Q: The target is a GntR-family DNA-binding transcriptional regulator from Alphaproteobacteria: MPGPPDIPPSAPDAPAAGDGLSRGEAVYQGLKSGILHHRFRMGDPLREEDVASWFGASRAPARDALKRLETEGLVERIGRKYAVRNYSYDEILVTYRMRAALEHLSVEFAILRADDAGIAALGAELAAQKAVLGNASRGEFSDLDARFHLALARLSGNDMLLRETETIINRARLIRSNELDKDNGPQAAYADHCRIHAALLRRDADTAKAELNYHYATTVRLHETRSADALGARS

The starting binder is a nanobody: EVQLVESGGGLVQPGGSLTLSCAASGFTSSNPHMAWYRQAPGKKRELVAFISGDGYTVYMDSVKGRFTISRDNAKNSVYLQMNSLRAEDTAVYYCAALDEDTYKTSWGQGTLVTVSS

Backbone model:
Amino acid sequence: MPGPPDIPPSAPDAPAAGDGLSRGEAVYQGLKSGILHHRFRMGDPLREEDVASWFGASRAPARDALKRLETEGLVERIGRKYAVRNYSYDEILVTYRMRAALEHLSVEFAILRADDAGIAALGAELAAQKAVLGNASRGEFSDLDARFHLALARLSGNDMLLRETETIINRARLIRSNELDKDNGPQAAYADHCRIHAALLRRDADTAKAELNYHYATTVRLHETRSADALGARS
Amino acid sequence: EVQLVESGGGLVQPGGSLTLSCAASGFTSSNPHMAWYRQAPGKKRELVAFISGDGYTVYMDSVKGRFTISRDNAKNSVYLQMNSLRAEDTAVYYCAALDEDTYKTSWGQGTLVTVSS
Repeated sequence: MPGPPDIPPSAPDAPAAGDGLSRGEAVYQGLKSGILHHRFRMGDPLREEDVASWFGASRAPARDALKRLETEGLVERIGRKYAVRNYSYDEILVTYRMRAALEHLSVEFAILRADDAGIAALGAELAAQKAVLGNASRGEFSDLDARFHLALARLSGNDMLLRETETIINRARLIRSNELDKDNGPQAAYADHCRIHAALLRRDADTAKAELNYHYATTVRLHETRSADALGARS
Repeated sequence: EVQLVESGGGLVQPGGSLTLSCAASGFTSSNPHMAWYRQAPGKKRELVAFISGDGYTVYMDSVKGRFTISRDNAKNSVYLQMNSLRAEDTAVYYCAALDEDTYKTSWGQGTLVTVSS
């Protein structure tokens, strides 16, 4: 029998860890973190009893966490079993097209609604990214990357847009966690983010959207190559 | 409730200096983003300087090299050191704080800076 995958820790010892997390929320956050930080791979089985055991919980909160993650597109059900969702090539392309559409809308509303200090505050996210270039783990930069894009969505002033954007970004993070970013991935992403921010500071919606499209195109191209290689091996 | 109280405005001669202060209270986050805006008569309110909770700063071009924004997180205060003042710097200066999660802005009452002979 294969052993369990590397088990992520319980929800991090965040300031609220002992104060506000139900057992179910702790399981959900811990499992989500594990998926987004390479502790699990696409297709890895996630059995209720194993999840309950890994997080020191009963089966009910474990089942609830898995169902939540399924709704969010990080987990899928195959029959009566759960697994980390395995995205096909077509689903990867659609995920990035959906992400682009949502983030283009965020750009439009941010330019219309956000004041200059709000747009300047994105620079703080870029400063955090710059500070860790060359030293960050893949997971650490992935967190900072997500923070930048979510900060842009927050500038839209629309909670529904923010929530949908977070969901799609997490799906893209799962897709990227399969080590598709090689040579200078964080450096290239940081450079892209700087160009997006510069366009936002000028309130230049067309340029900001084009820079977002460029930013995704590199990642999409890497997945196209990987998917073509897999299909070639079968044919 | 977030409250922001500015002080330090006044009358100053061209080439002079002033330090504006803003005391902040009522934030749920520990180190909110802070900014100074100004509004001259007949003009739109404009960002002068911004400082993040971690100390990242942005300045409008016309004040770069003359103004310095700083913060003291222990006192929940933000400062604007204004040097080499010009008549064009005459305005009501507003302290602003940004909620890190929503990016909603809270405003102070403003303090008048007048630069004239």

Where do they meet?

A: On a mostly helical, alanine-rich patch. With each chain numbered sequentially, not by an antibody scheme, the binder's CDR2 residues Phe50, Tyr56 and Val58 cover the target's small side chains from Ala117 to Ala127. In CDR3, Leu98 meets target Ala117, Tyr103 reaches target Leu155, and Thr105 hydrogen-bonds to target Asp115, in a loop. Framework Tyr37 and Leu47 sit against target Asp115 through Ala117. All structures and outcomes here are computed, with no experimental confirmation.

Q: What happens to binding with Ser52Thr + Tyr56Phe?

A: It is predicted to deteriorate. In CDR2, Ser52 grazes target Ala124, while Tyr56 lies over target Gly123, Ala124 and Ala127. The candidate has no reliable pose, leaving open whether the added methyl or the missing hydroxyl matters.

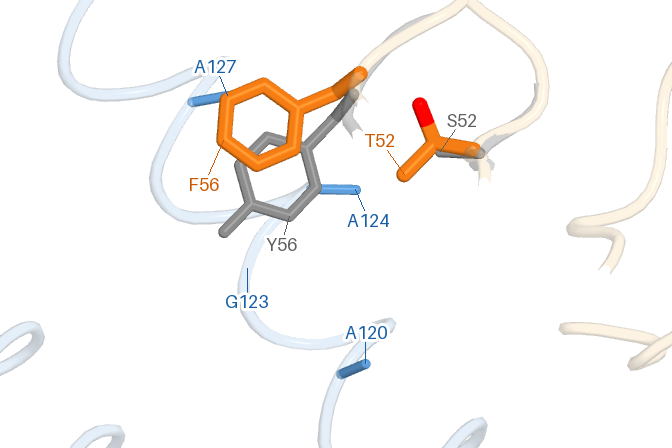
Ser52Thr + Tyr56Phe overlaid on the parent's pose, with old side chains gray, new ones orange, and target Gly123, Ala124 and Ala127 blue. These views use one predicted model apiece and draw its polar contacts as dashes; the description keeps to bonds found in a majority of the models.

Q: Does His33Asn + Asp99Asn + Tyr103Phe undermine what the parent sequence does well?

A: Yes, predicted binding weakens. CDR1's His33 brushes target Ala121, CDR3's Asp99 has no steady partner, and Tyr103 rests on target Gly118, Ala121 and Leu155. The candidate cannot be placed confidently, and no single swap can be blamed.

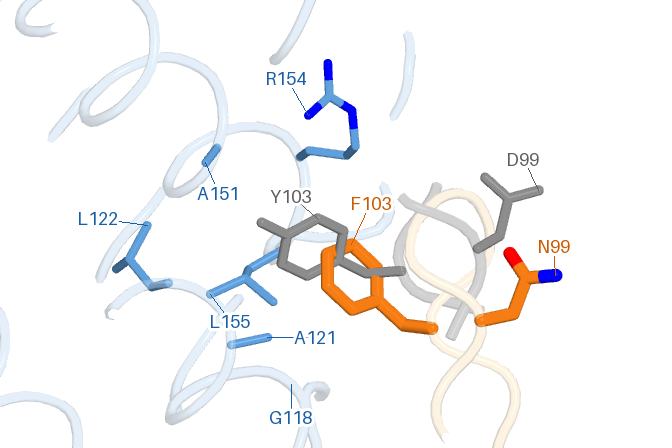
Tyr103Phe and Asp99Asn with target Gly118, Ala121 and Leu155.

Q: Does Tyr56Glu + Tyr103Phe sacrifice binding strength?

A: Yes, modelled strength falls, and the pose is uncertain. Glutamate replaces a ring with a charge beside target Ala124 and Ala127, plausibly a poor match, though binder position 103 also loses its hydroxyl.

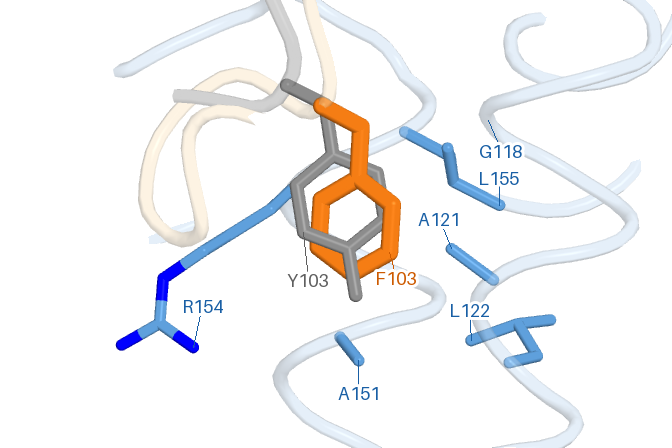
Tyr103Phe with target Gly118, Ala121 and Leu155.

Q: Is Phe50Ile + Tyr56Thr + Glu100Tyr enhancing, neutral or detrimental for affinity?

A: Detrimental, by prediction. Binder Phe50 covers target Ala117, Ala120 and Ala121, while CDR3's Glu100 skims target Arg154. No dependable pose emerges, perhaps because smaller, branched side chains cannot replace both CDR2 rings.

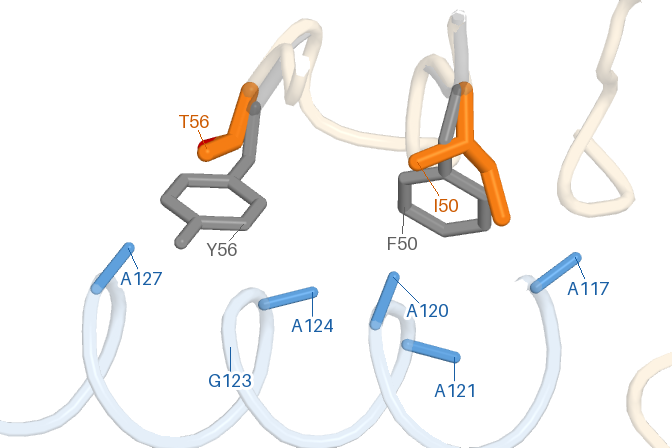
Phe50Ile and Tyr56Thr overlaid on the parent's pose, with target Ala117, Ala120 and Ala124.

Q: How does binding respond to Phe50Pro + Tyr56Val?

A: It is expected to decline. The same rings leave the target's alanine patch, and the binder finds no clear placement. Proline may also distort the strand it sits in.

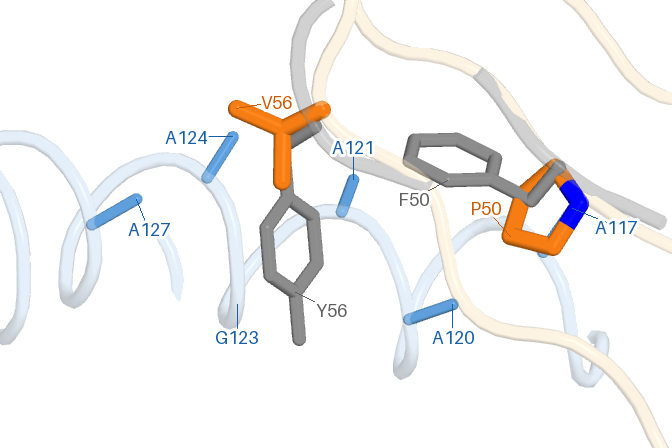
Phe50Pro + Tyr56Val overlaid on the parent's pose, with target Ala117, Ala121 and Ala127.

Q: Does Ser52Leu + Tyr56Asn undercut the parent sequence?

A: Yes, in the prediction. The candidate adds bulk near target Ala124 and trades the neighboring ring for a short, polar amide. Either could spoil the fit, but there is no trustworthy pose to tell. The starting design remains the parent sequence.

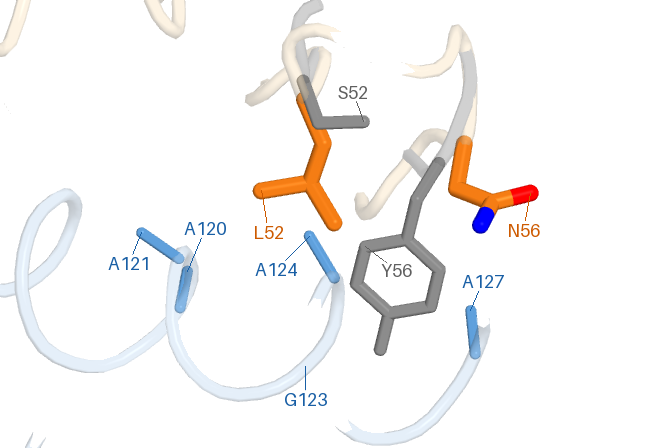
Ser52Leu + Tyr56Asn overlaid on the parent's pose, with target Gly123, Ala124 and Ala127.

Q: Does Tyr103Val + Thr105Leu cost binding strength?

A: No, predicted strength improves greatly. In CDR3, Val103 gives up target Gly118 and Ala121, keeps Leu155 and gains Arg154. Leu105 rests against target Asp115 in place of threonine's hydrogen bond, and binder Tyr37 gains packing there too. Closer packing may outweigh an exposed hydrogen bond, for which water competes, though neither swap is isolated. Both carry forward.

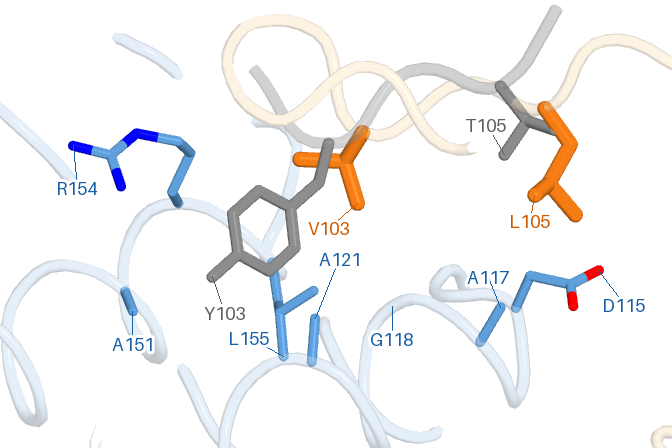
Tyr103Val + Thr105Leu with target Asp115, Arg154 and Leu155.

Q: How would you classify the effect of Val58Leu + Leu98Ile + Val103Tyr on affinity?

A: Enhancing, as modelled. The longer Leu58 keeps target Ala120 and reaches target Leu201. Ile98 settles against target Ala117, which leucine only grazes in the parent sequence. The restored Tyr103 trades target Arg154 for Gly118 and keeps Leu155. The extra hydrophobic reach plausibly helps, but credit cannot be divided. All three swaps enter the parent sequence.

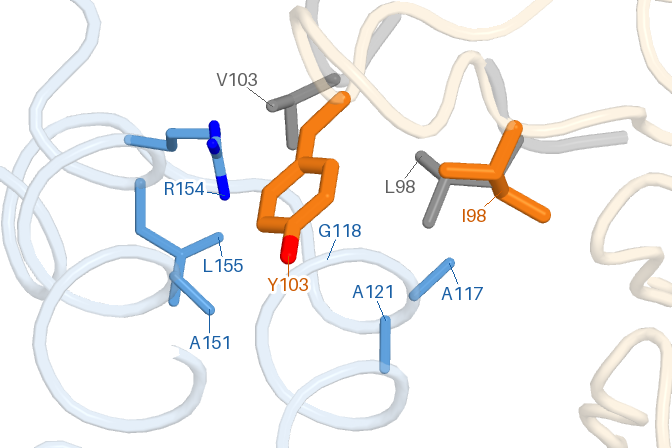
Val103Tyr and Leu98Ile with target Ala117, Gly118 and Leu155.

Q: What happens to binding when the nanobody carries Leu58Ile + Leu105Ile?

A: It is predicted to deteriorate sharply. Ile58 holds target Ala120 but loses Leu201, while Ile105 still meets target Asp115. Isoleucine is as large as leucine but branches nearer the backbone, so shape seems to matter beyond hydrophobicity.

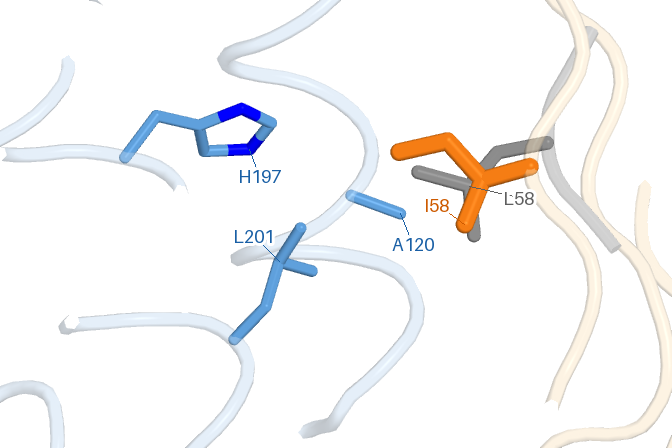
Leu58Ile with target Ala120, His197 and Leu201.

Q: Does Ala35Asp + Tyr56Thr undermine the existing interface?

A: Yes, severely, according to the prediction. CDR1's Ala35 lightly touches target Ala117, so aspartate might bury a charge there, while threonine removes the ring over target Gly123, Ala124 and Ala127. Without a reliable pose, both explanations are tentative.

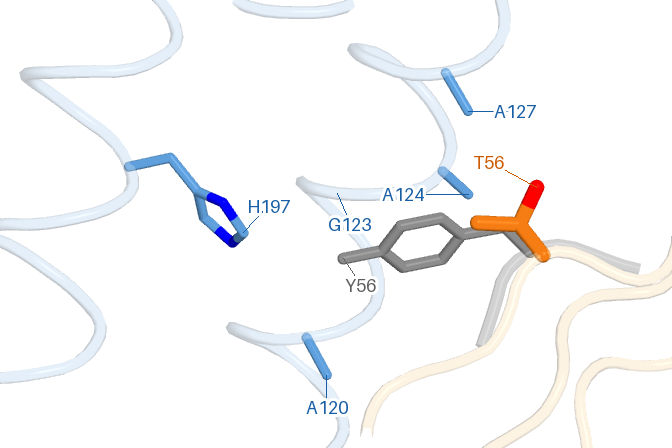
Tyr56Thr overlaid on the parent's pose, with target Gly123, Ala124 and Ala127.

Q: Does His33Tyr + Tyr56Val give up binding strength?

A: Yes, the computed loss is large, and placement is uncertain. A bigger ring near target Ala121 apparently cannot make up for losing binder Tyr56, and might itself crowd the interface.

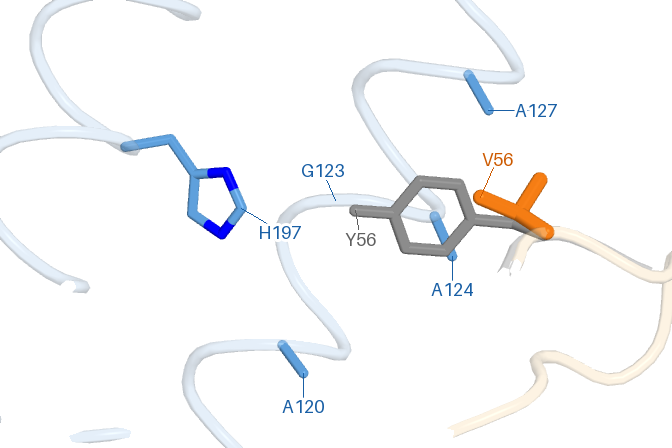
Tyr56Val overlaid on the parent's pose, with target Gly123, Ala124 and Ala127.

Q: Is Phe50Ile + Asp101Tyr enhancing, neutral or detrimental?

A: Strongly detrimental to predicted affinity. The binder shifts, with Ile50 meeting target Ala121 and Ala124 but leaving Ala117 and Ala120. Binder Leu47 loses target Asp116 and Ala117, and Tyr56 loses target Gly123. New contacts, including a hydrogen bond from His33 to target Glu125 and a salt bridge from Asp54 to target Arg147, do not compensate. CDR3 position 101 only skims target Arg154 either way, which suggests that Phe50 helps hold the binder in register.

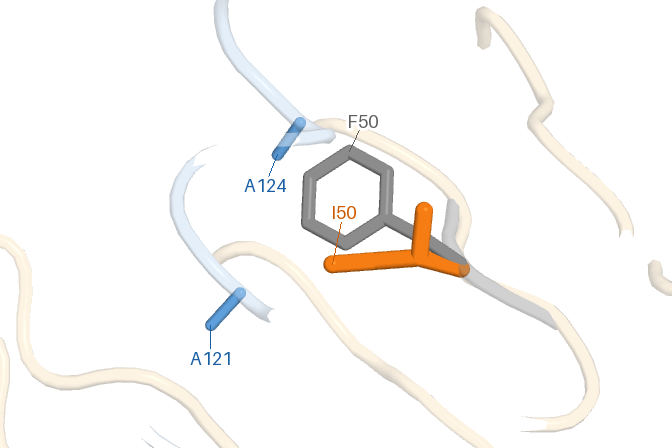
Phe50Ile with target Ala121 and Ala124, the parent overlaid on the candidate's pose.

Q: What does Tyr56Glu + Tyr103Phe do to binding in the current parent sequence?

A: Predicted binding drops steeply. As in the starting design, this pair yields no convincing pose. The intervening swaps do not rescue it, and a charge facing the target's alanines remains a plausible cause.

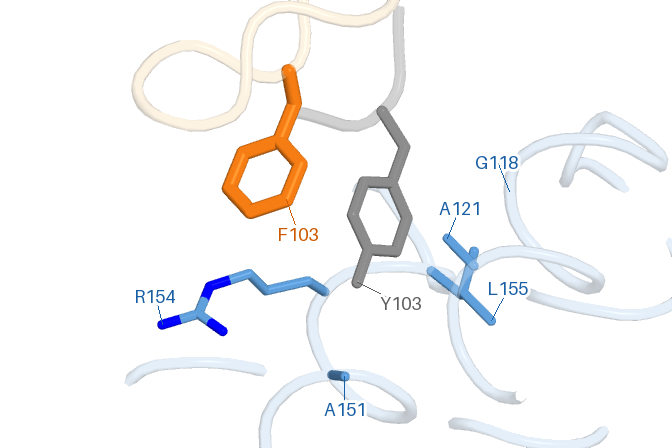
Tyr103Phe overlaid on the parent's pose, with target Gly118, Arg154 and Leu155.

Q: Does Leu58Val + Leu105Thr undermine what the parent sequence achieves?

A: Yes, by a wide predicted margin. Both positions revert to their starting residues: Val58 keeps target Ala120 but falls short of Leu201, and Thr105 only brushes target Asp115. This supports the leucines as a pair without separating their contributions.

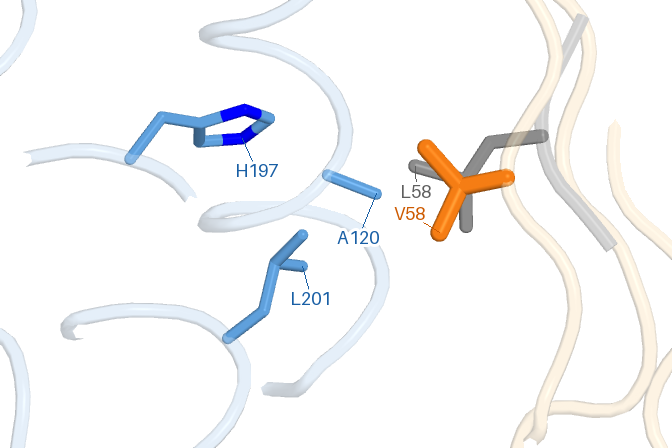
Leu58Val with target Ala120, His197 and Leu201.

Q: Does Ile98Leu + Asp99Asn sacrifice binding strength?

A: No, modelled strength improves. Leu98 keeps target Ala117 and adds Gly118, although binder Leu47 loses its contact with Ala117. Binder position 99 sheds a negative charge but has no steady partner before or after, so the contacts do not explain any part it plays. Both swaps are kept.

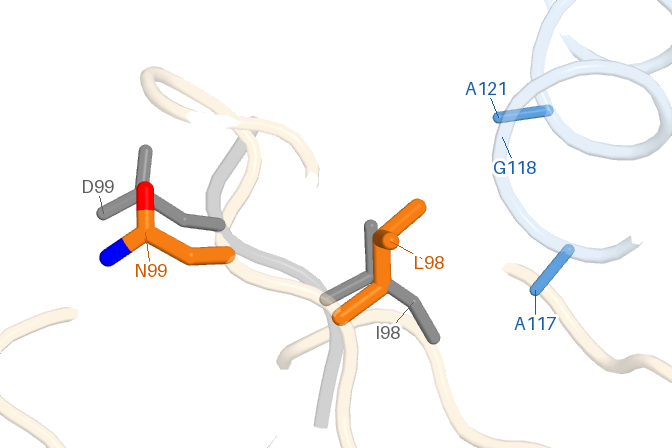
Ile98Leu + Asp99Asn with target Ala117, Gly118 and Ala121.

Q: Which design is best overall?

A: That last candidate: EVQLVESGGGLVQPGGSLTLSCAASGFTSSNPHMAWYRQAPGKKRELVAFISGDGYTLYMDSVKGRFTISRDNAKNSVYLQMNSLRAEDTAVYYCAALNEDTYKLSWGQGTLVTVSS

It differs from the start by Val58Leu + Asp99Asn + Thr105Leu and is predicted to bind far better, with a confidently modelled interface.

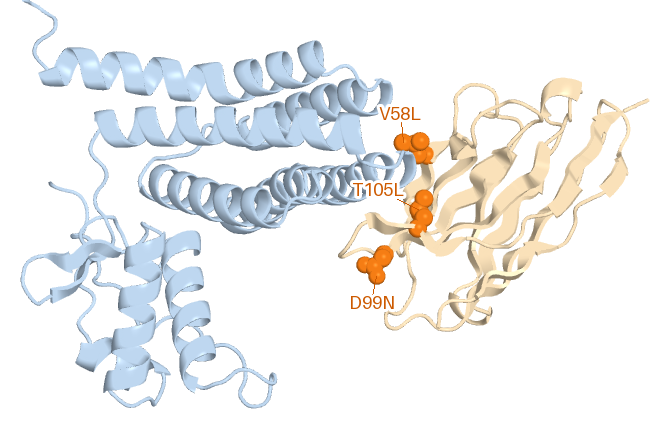
The final complex, with the target pale blue, the binder pale orange, and Val58Leu, Asp99Asn and Thr105Leu as orange spheres.

Q: What does this target want from a binder?

A: The predictions favor broad, nonpolar coverage of its alanines and glycines, whose small size lets rings lie close to the helix. On the binder, that means Phe50 and Tyr56, with Tyr103 over target Gly118, Arg154 and Leu155, although valine at 103 also appears in an improved candidate. They favor leucine at 58 to reach target Leu201, at 105 against target Asp115, and, alongside Asn99, at 98 over target Ala117 and Gly118. In the framework, Tyr37 hydrogen-bonds to the backbone of target Ala117, and Leu47 rests on target Asp116.

The predictions disfavor trading the leucines at 58 and 105 for side chains branched near the backbone. They also disfavor every candidate that replaces Phe50 or Tyr56, even with phenylalanine at 56, though those swaps always come with others.